Student: The target is the DUF4828 domain-containing protein from Liquorilactobacillus: MNISNRYIGKWNFKDDINGRVHILQITKTLNILIDNRELPGKIVHLDEKELLFLDTYGYHLRVDVSEDRPISLFDEADNQVYPVTRCENLGKTEVTKGK

The starting nanobody is: EVQLVESGGGLVQPGGSLRLSCAASGRISSNGSMGWYRQAPGKGRELVAGIILIVGDTGYADSVKGRFTISRDNAKNTLYLQMNSLRPEDTAVYYCAFRDAVNISGNEESYDYWGQGTLVTVSS

Predicted complex (target, then binder):
């Protein structure tokens, strides 16, 4: 099983202040976007349990995994942990209905 | 401390094949990525293909998808680029590069080590 597959996709999280939904996207080449804006930086660690990103300002983002699924995003700049859930895929629901 | 030495370039007719090699010496982190860049005369360097070392995932420029294959032999510490169905526009100096980051980047400034390059000429 490819380690990166569990991270690739789109994930919802809500900020603490306004409860606004943000979208974390991780691409096939493991680039990170927040709300469609690519974050400048680099991934400095990847394994089955975490993806660690270092931004150009020296702050980390860490995606934590449980049961092969991202469950949280730690944002060092905010000193906050955000629960994450997979974004619904509109086409997926249509296909699974088969009808 | 990392040295990268490319080989395998040469003159080939359109439609031909070449296999480029990049021998790496020194410490290569598994949390790194490697890639092949090319530079045609009078043009900037462009990413051709990259590989994420810890998982083996690859990415390709659209212009080479389906024709070029990047691969790595961990035992030999060697990166390969198999180039098939070569075209005159593939003519360039090809460079091997290493980045101390997991993810592949098209930004050449983010790469830490570069080889000297190997010339590929595709001409009838």
């Amino acid at each position: 099983m490819n380690i990166s597959n569990r991270y690739i996709g789109k994930w919802n999280f809500k900020d603490d202040i306004n409860g606004r939904v943000h979208i974390l996207q991780i691409t096939k080449t493991l680039n990170i976007l927040i709300d469609n804006r690519e974050l400048p930086g680099k991934i400095v660690h990847l394994d089955e349990k975490e993806l660690l990103f270092l931004d150009t300002y020296g702050y980390h983002l860490r995606v934590d995994v449980s049961e092969d699924r991202p469950i949280s995003l730690f944002d060092e700049a905010d000193n906050q942990v955000y629960p994450v859930t997979r974004c619904e895929n509109l086409g997926k629901t249509e296909v699974t209905k088969g009808k | 401390e990392v040295q990268l030495v490319e080989s395998g370039g040469g003159l080939v007719q359109p439609g031909g094949s070449l296999r480029l090699s990049c021998a790496a010496s020194g410490r290569i982190s598994s949390n790194g990525s490697m890639g092949w860049y090319r530079q045609a005369p009078g043009k900037g360097r462009e990413l051709v293909a990259g590989i994420i070392l810890i998982v083996g995932d690859t990415g390709y420029a659209d212009s080479v998808k389906g024709r070029f294959t990047i691969s790595r032999d961990n035992a030999k510490n060697t990166l390969y680029l198999q180039m098939n169905s070569l075209r005159p526009e593939d003519t360039a100096v090809y460079y091997c590069a290493f980045r101390d980051a997991v993810n592949i980047s098209g930004n050449e400034e983010s790469y830490d080590y570069w080889g000297q390059g190997t010339l590929v000429t595709v001409s009838s």

Tutor: Nothing here comes from a binding experiment; all structures and effects are computed predictions.

Student: Numbering each chain sequentially, what does N103R do in the nanobody's CDR3?

Tutor: The calculation strongly disfavors it. N103 rests against target L30 and I43 and hydrogen-bonds to target N31 and the I43 backbone. With arginine, no reliable complex emerges, perhaps because a long, charged side chain cannot replace a compact amide there. The starting design remains the template, our best so far.

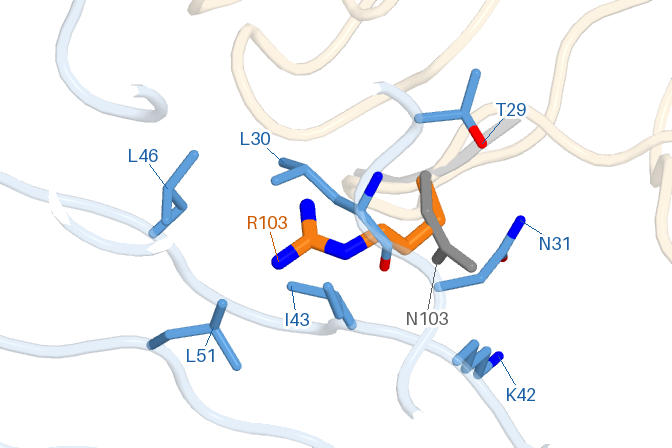
N103R overlaid on the earlier pose near target L30, N31 and I43, with the old side chain gray, the new one orange and target residues blue. Only one of the repeated predictions is pictured each time, with dashes for its possible hydrogen bonds; only those that persist from model to model count as bonds in the text.

Student: And V102I, next door?

Tutor: This variant is predicted to bind much more tightly and becomes the template. Isoleucine keeps valine's backbone hydrogen bonding with target I43 and its contacts with I43 and L46, while reaching H45 too. Binder N103 also gains contact with target K42 and a bond to the G41 backbone. The extra carbon seems to seat the loop better along this strand.

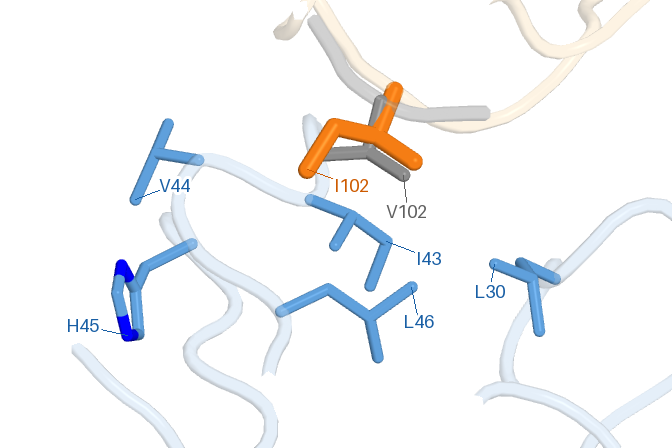
V102I beside target I43, H45 and L46.

Student: What about I52W in CDR2?

Tutor: It is heavily disfavored by the calculation. I52 lies against target T29 and L30, whereas the tryptophan variant cannot be placed with confidence. Its broad rings probably do not fit that space.

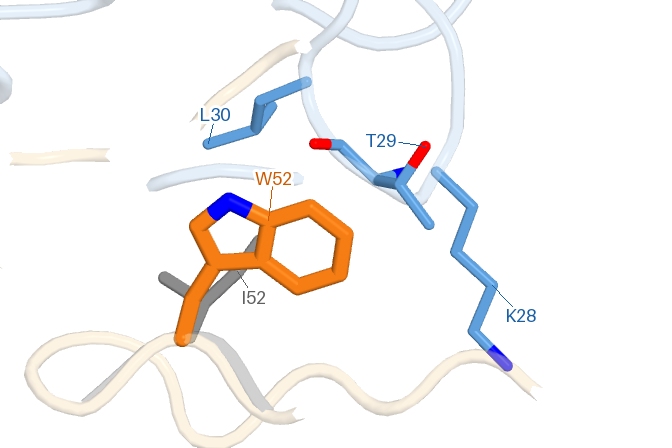
I52W overlaid on the earlier pose near target K28, T29 and L30.

Student: How does R99M in CDR3 fare?

Tutor: Predicted binding is far weaker, with no dependable pose. R99 donates a hydrogen bond to the target's G41 backbone, which methionine's side chain cannot do. That may contribute, though arginine could also support the loop's shape.

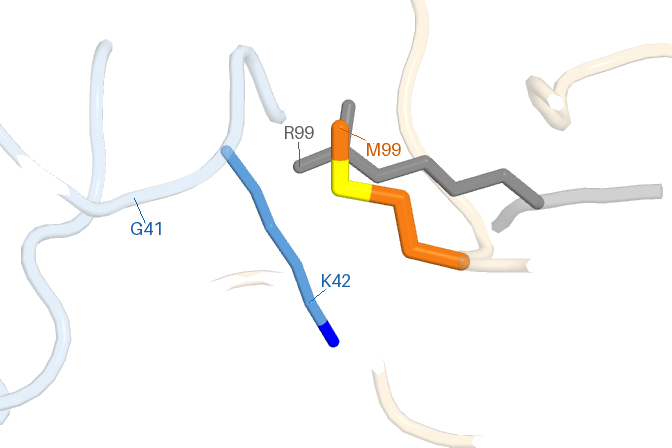
R99M near target G41 and K42.

Student: Suppose the binder takes N31S in CDR1 and G59K in CDR2.

Tutor: The pair is predicted to bind more weakly. Binder position 31 has no consistent target contact either way, and K59 leans on target T29, which glycine only grazed. These contacts do not explain the decline, and neither replacement can be singled out.

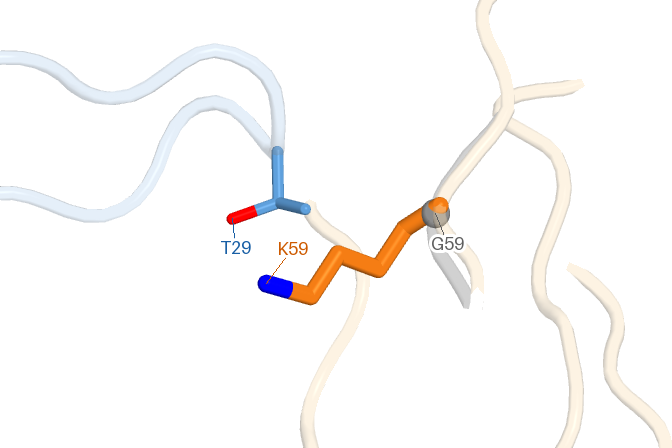
G59K beside target T29.

Student: What happens with I52L?

Tutor: The calculation disfavors it by a wide margin. Leucine still meets target T29 and L30, but CDR3 suffers: N103 loses its contacts with target G41 and K42, and I104 loses its backbone pairing with T29. Isoleucine's branching close to the backbone may help position the neighboring loop.

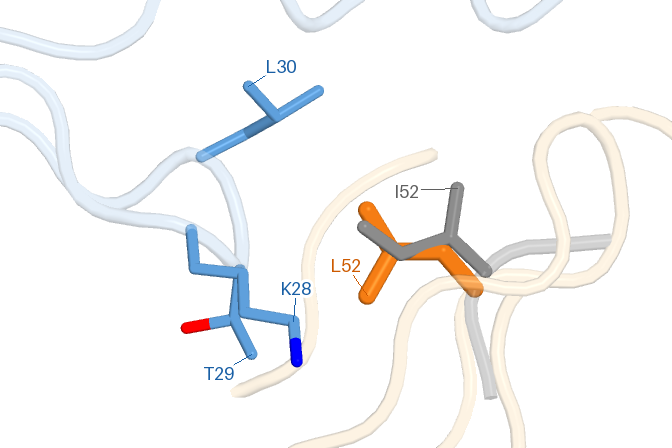
I52L beside target T29 and L30.

Student: And I52A together with T58D, both in CDR2?

Tutor: That variant is expected to bind much more weakly. Alanine gives up the contacts with target T29 and L30, and D58 makes no lasting contact where threonine brushed target K28. Lost hydrophobic packing is a plausible cause, but the effects cannot be separated.

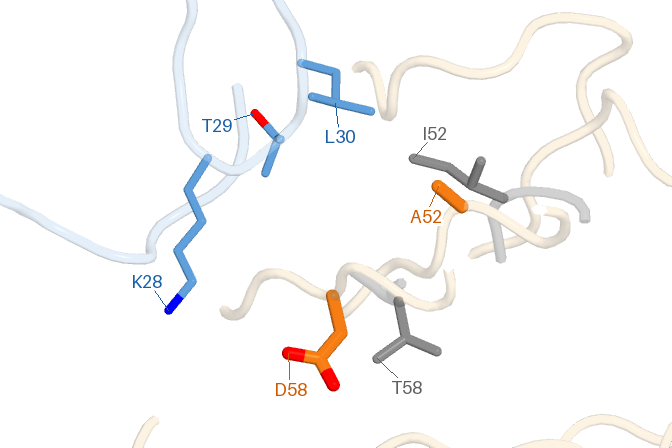
I52A and T58D near target K28, T29 and L30.

Student: Back in CDR3, what does I104V give?

Tutor: Weaker predicted binding. Both residues touch target T29, pair with its backbone and use their own backbone to hydrogen-bond to target N31. Valine has less hydrophobic surface, but the contacts themselves reveal no cause.

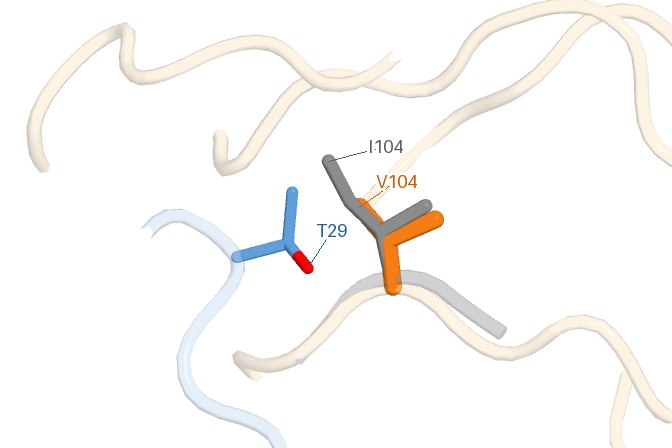
I104V beside target T29.

Student: How about D100P with A101R in the same loop?

Tutor: The calculation comes out strongly against them. In the template, D100 skims target K42 and A101 sits against it; the variant has no trustworthy pose. Proline could distort the loop, or arginine could crowd and repel the lysine.

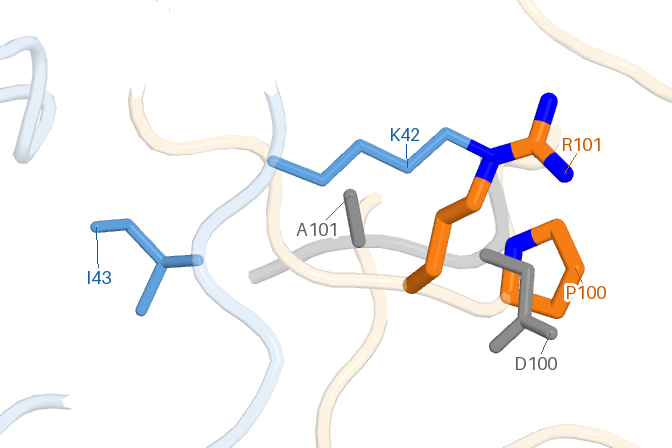
D100P and A101R overlaid on the earlier pose near target K42 and I43.

Student: What of I54L in CDR2 with E108P in CDR3?

Tutor: This pair is favored by the calculation and becomes the template. L54 settles against target L46, which isoleucine hardly reached, while position 108 has no regular target contact before or after. Better hydrophobic packing or a stiffer CDR3 could be responsible. Binder R99 loses its bond to target G41, so that bond alone probably does not explain the R99M result.

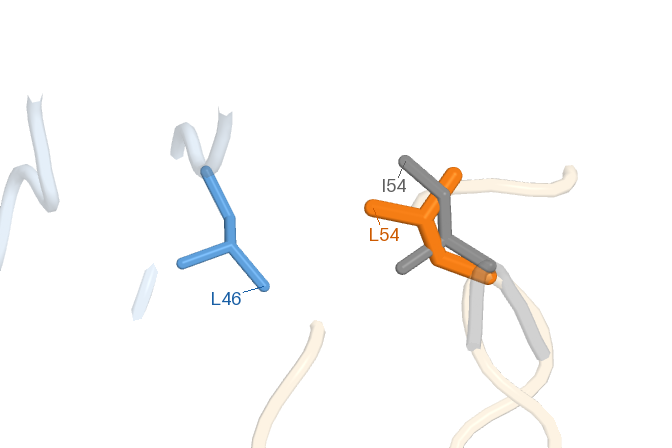
I54L beside target L46.

Student: What does D57W do in CDR2?

Tutor: It is predicted to bind far more weakly. D57 hydrogen-bonds to S4 in a target helix, and with tryptophan the model finds no convincing arrangement. A bulky aromatic group seems poorly suited to this polar spot.

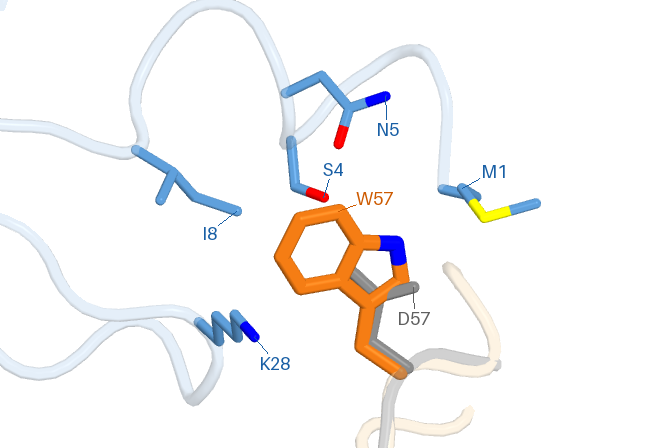
D57W overlaid on the earlier pose near target S4, I8 and K28.

Student: And I102V on the current template?

Tutor: The reversal is disfavored by the calculation. Valine retains the interactions with target I43 and L46 but loses H45, and binder N103 loses its bond to target G41. Although binder V55 picks up target N2, isoleucine's longer reach again appears to matter.

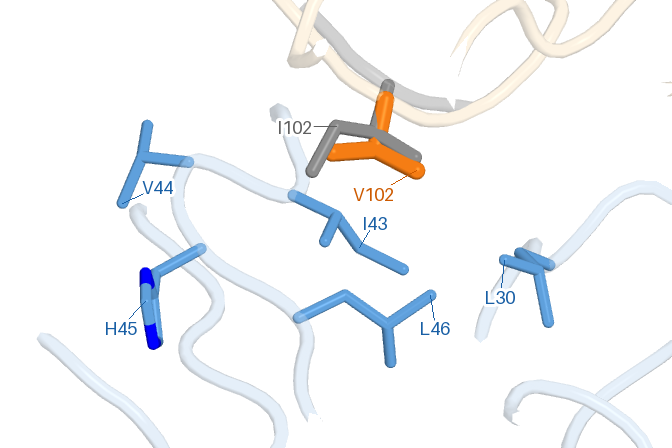
I102V beside target I43, H45 and L46.

Student: What about I102N?

Tutor: Predicted binding falls sharply, and the pose becomes uncertain. Isoleucine covers target I43, H45 and L46, a largely hydrophobic patch. Asparagine is similar in size, but its amide would probably shed water there without finding good partners.

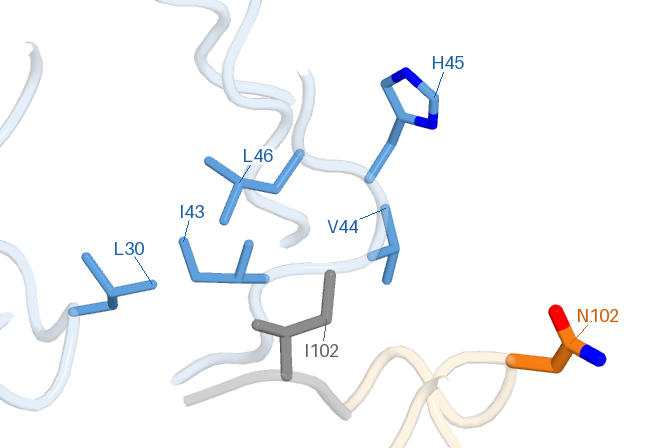
I102N overlaid on the earlier pose near target I43, H45 and L46.

Student: Returning to CDR2, how does I52V do?

Tutor: It is strongly disfavored by the calculation. Valine keeps target T29 but no longer reaches L30, and new contacts from binder V55 to target N2 and S4 do not compensate. Taken with leucine and tryptophan, this suggests the site needs both isoleucine's length and its shape.

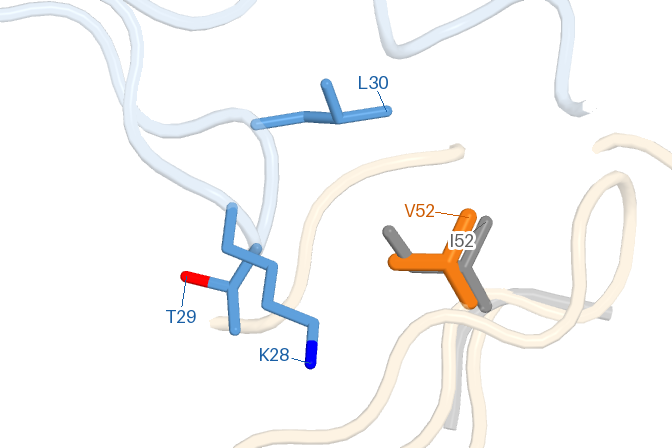
I52V near target T29 and L30.

Student: And D57N?

Tutor: The variant is predicted to bind more tightly, making it the new template. Asparagine keeps the hydrogen bond to target S4, adds bonds to N2 and the K28 backbone, and nestles against K28. Binder V55 also gains contact with target I3. Unlike aspartate's carboxylate, an amide can donate as well as accept hydrogen bonds, which likely suits these partners.

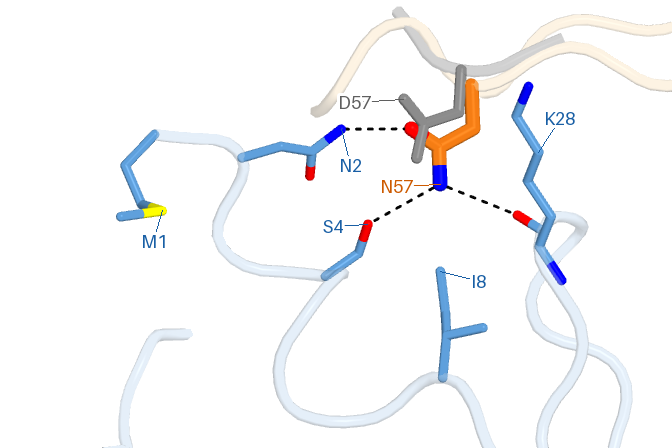
D57N among target N2, S4 and K28.

Student: What follows from combining I102L and N103T in CDR3?

Tutor: Much weaker predicted binding, with no reliable placement. In the template, these residues engage target L30, N31, G41, K42, I43, H45 and L46. Leucine moves a branch point, and threonine lacks the amide, so either could upset the fit.

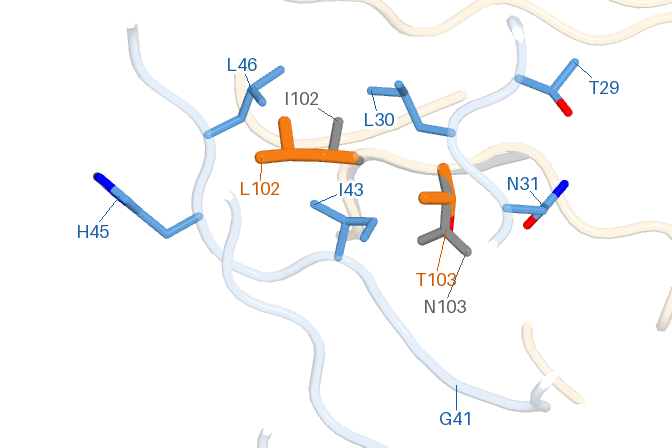
I102L and N103T overlaid on the earlier pose near target N31, I43 and L46.

Student: How do L54Y and T58D fare together in CDR2?

Tutor: The calculation disfavors them. Tyrosine keeps leucine's contact with target L46 and adds I3, while D58 forms a salt bridge with target K28, which threonine only brushed along with T29. The added contacts do not account for the outcome, and the responsible replacement is unknown.

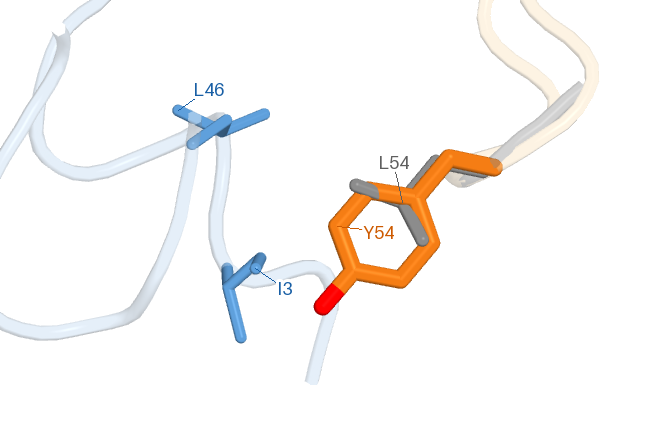
L54Y beside target I3 and L46.

Student: And N103S in CDR3?

Tutor: It is predicted to bind much more weakly. Asparagine hydrogen-bonds to target N31 and the G41 and I43 backbones, and touches L30, K42 and I43. Serine holds no stable contact, and the nanobody shifts position. It is probably too short to link those partners.

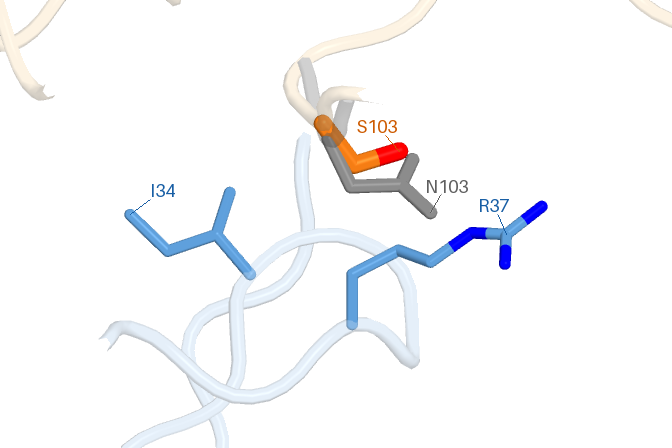
N103S near target I34 and R37, with the old binder overlaid on the new pose.

Student: Which design is best overall?

Tutor: The one carrying I54L, D57N, V102I and E108P, which has a confidently modelled interface and is predicted to bind much more tightly than the start.

Its sequence is: EVQLVESGGGLVQPGGSLRLSCAASGRISSNGSMGWYRQAPGKGRELVAGIILLVGNTGYADSVKGRFTISRDNAKNTLYLQMNSLRPEDTAVYYCAFRDAINISGNPESYDYWGQGTLVTVSS

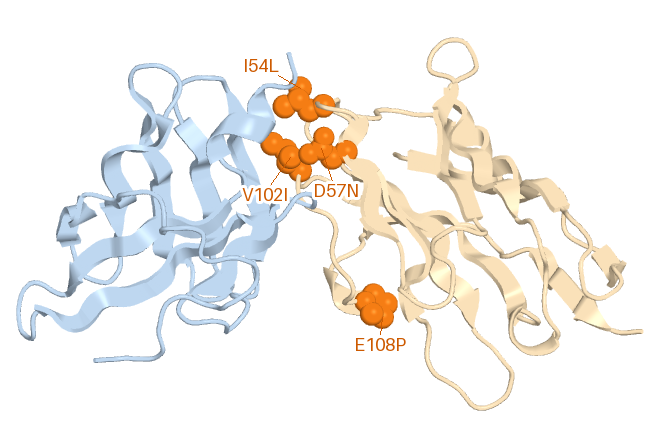
The final complex, with the target pale blue, the binder pale orange and side chains that differ from the start as orange spheres.

Student: So what does this target want from a binder?

Tutor: The predictions favor a CDR3 that pairs backbones with target I43 and T29 through isoleucines at 102 and 104. Between them, asparagine at 103 links target N31 to the G41 and I43 backbones. Arginine is favored over methionine at 99, and A101 lies against target K42.

In CDR2, they favor isoleucine at 52 against target T29 and L30, and a small, neutral amide at 57 for target N2, S4 and K28. V55 meets target I3 and L54 meets target L46, though leucine's benefit is seen only alongside P108.

They argue against tryptophan at 52 or 57, shorter side chains at 52 or 102 through 104, asparagine at 102 and arginine at 103. Even leucine is a poor substitute at 52, and extra contacts, including a salt bridge, do not guarantee tighter predicted binding.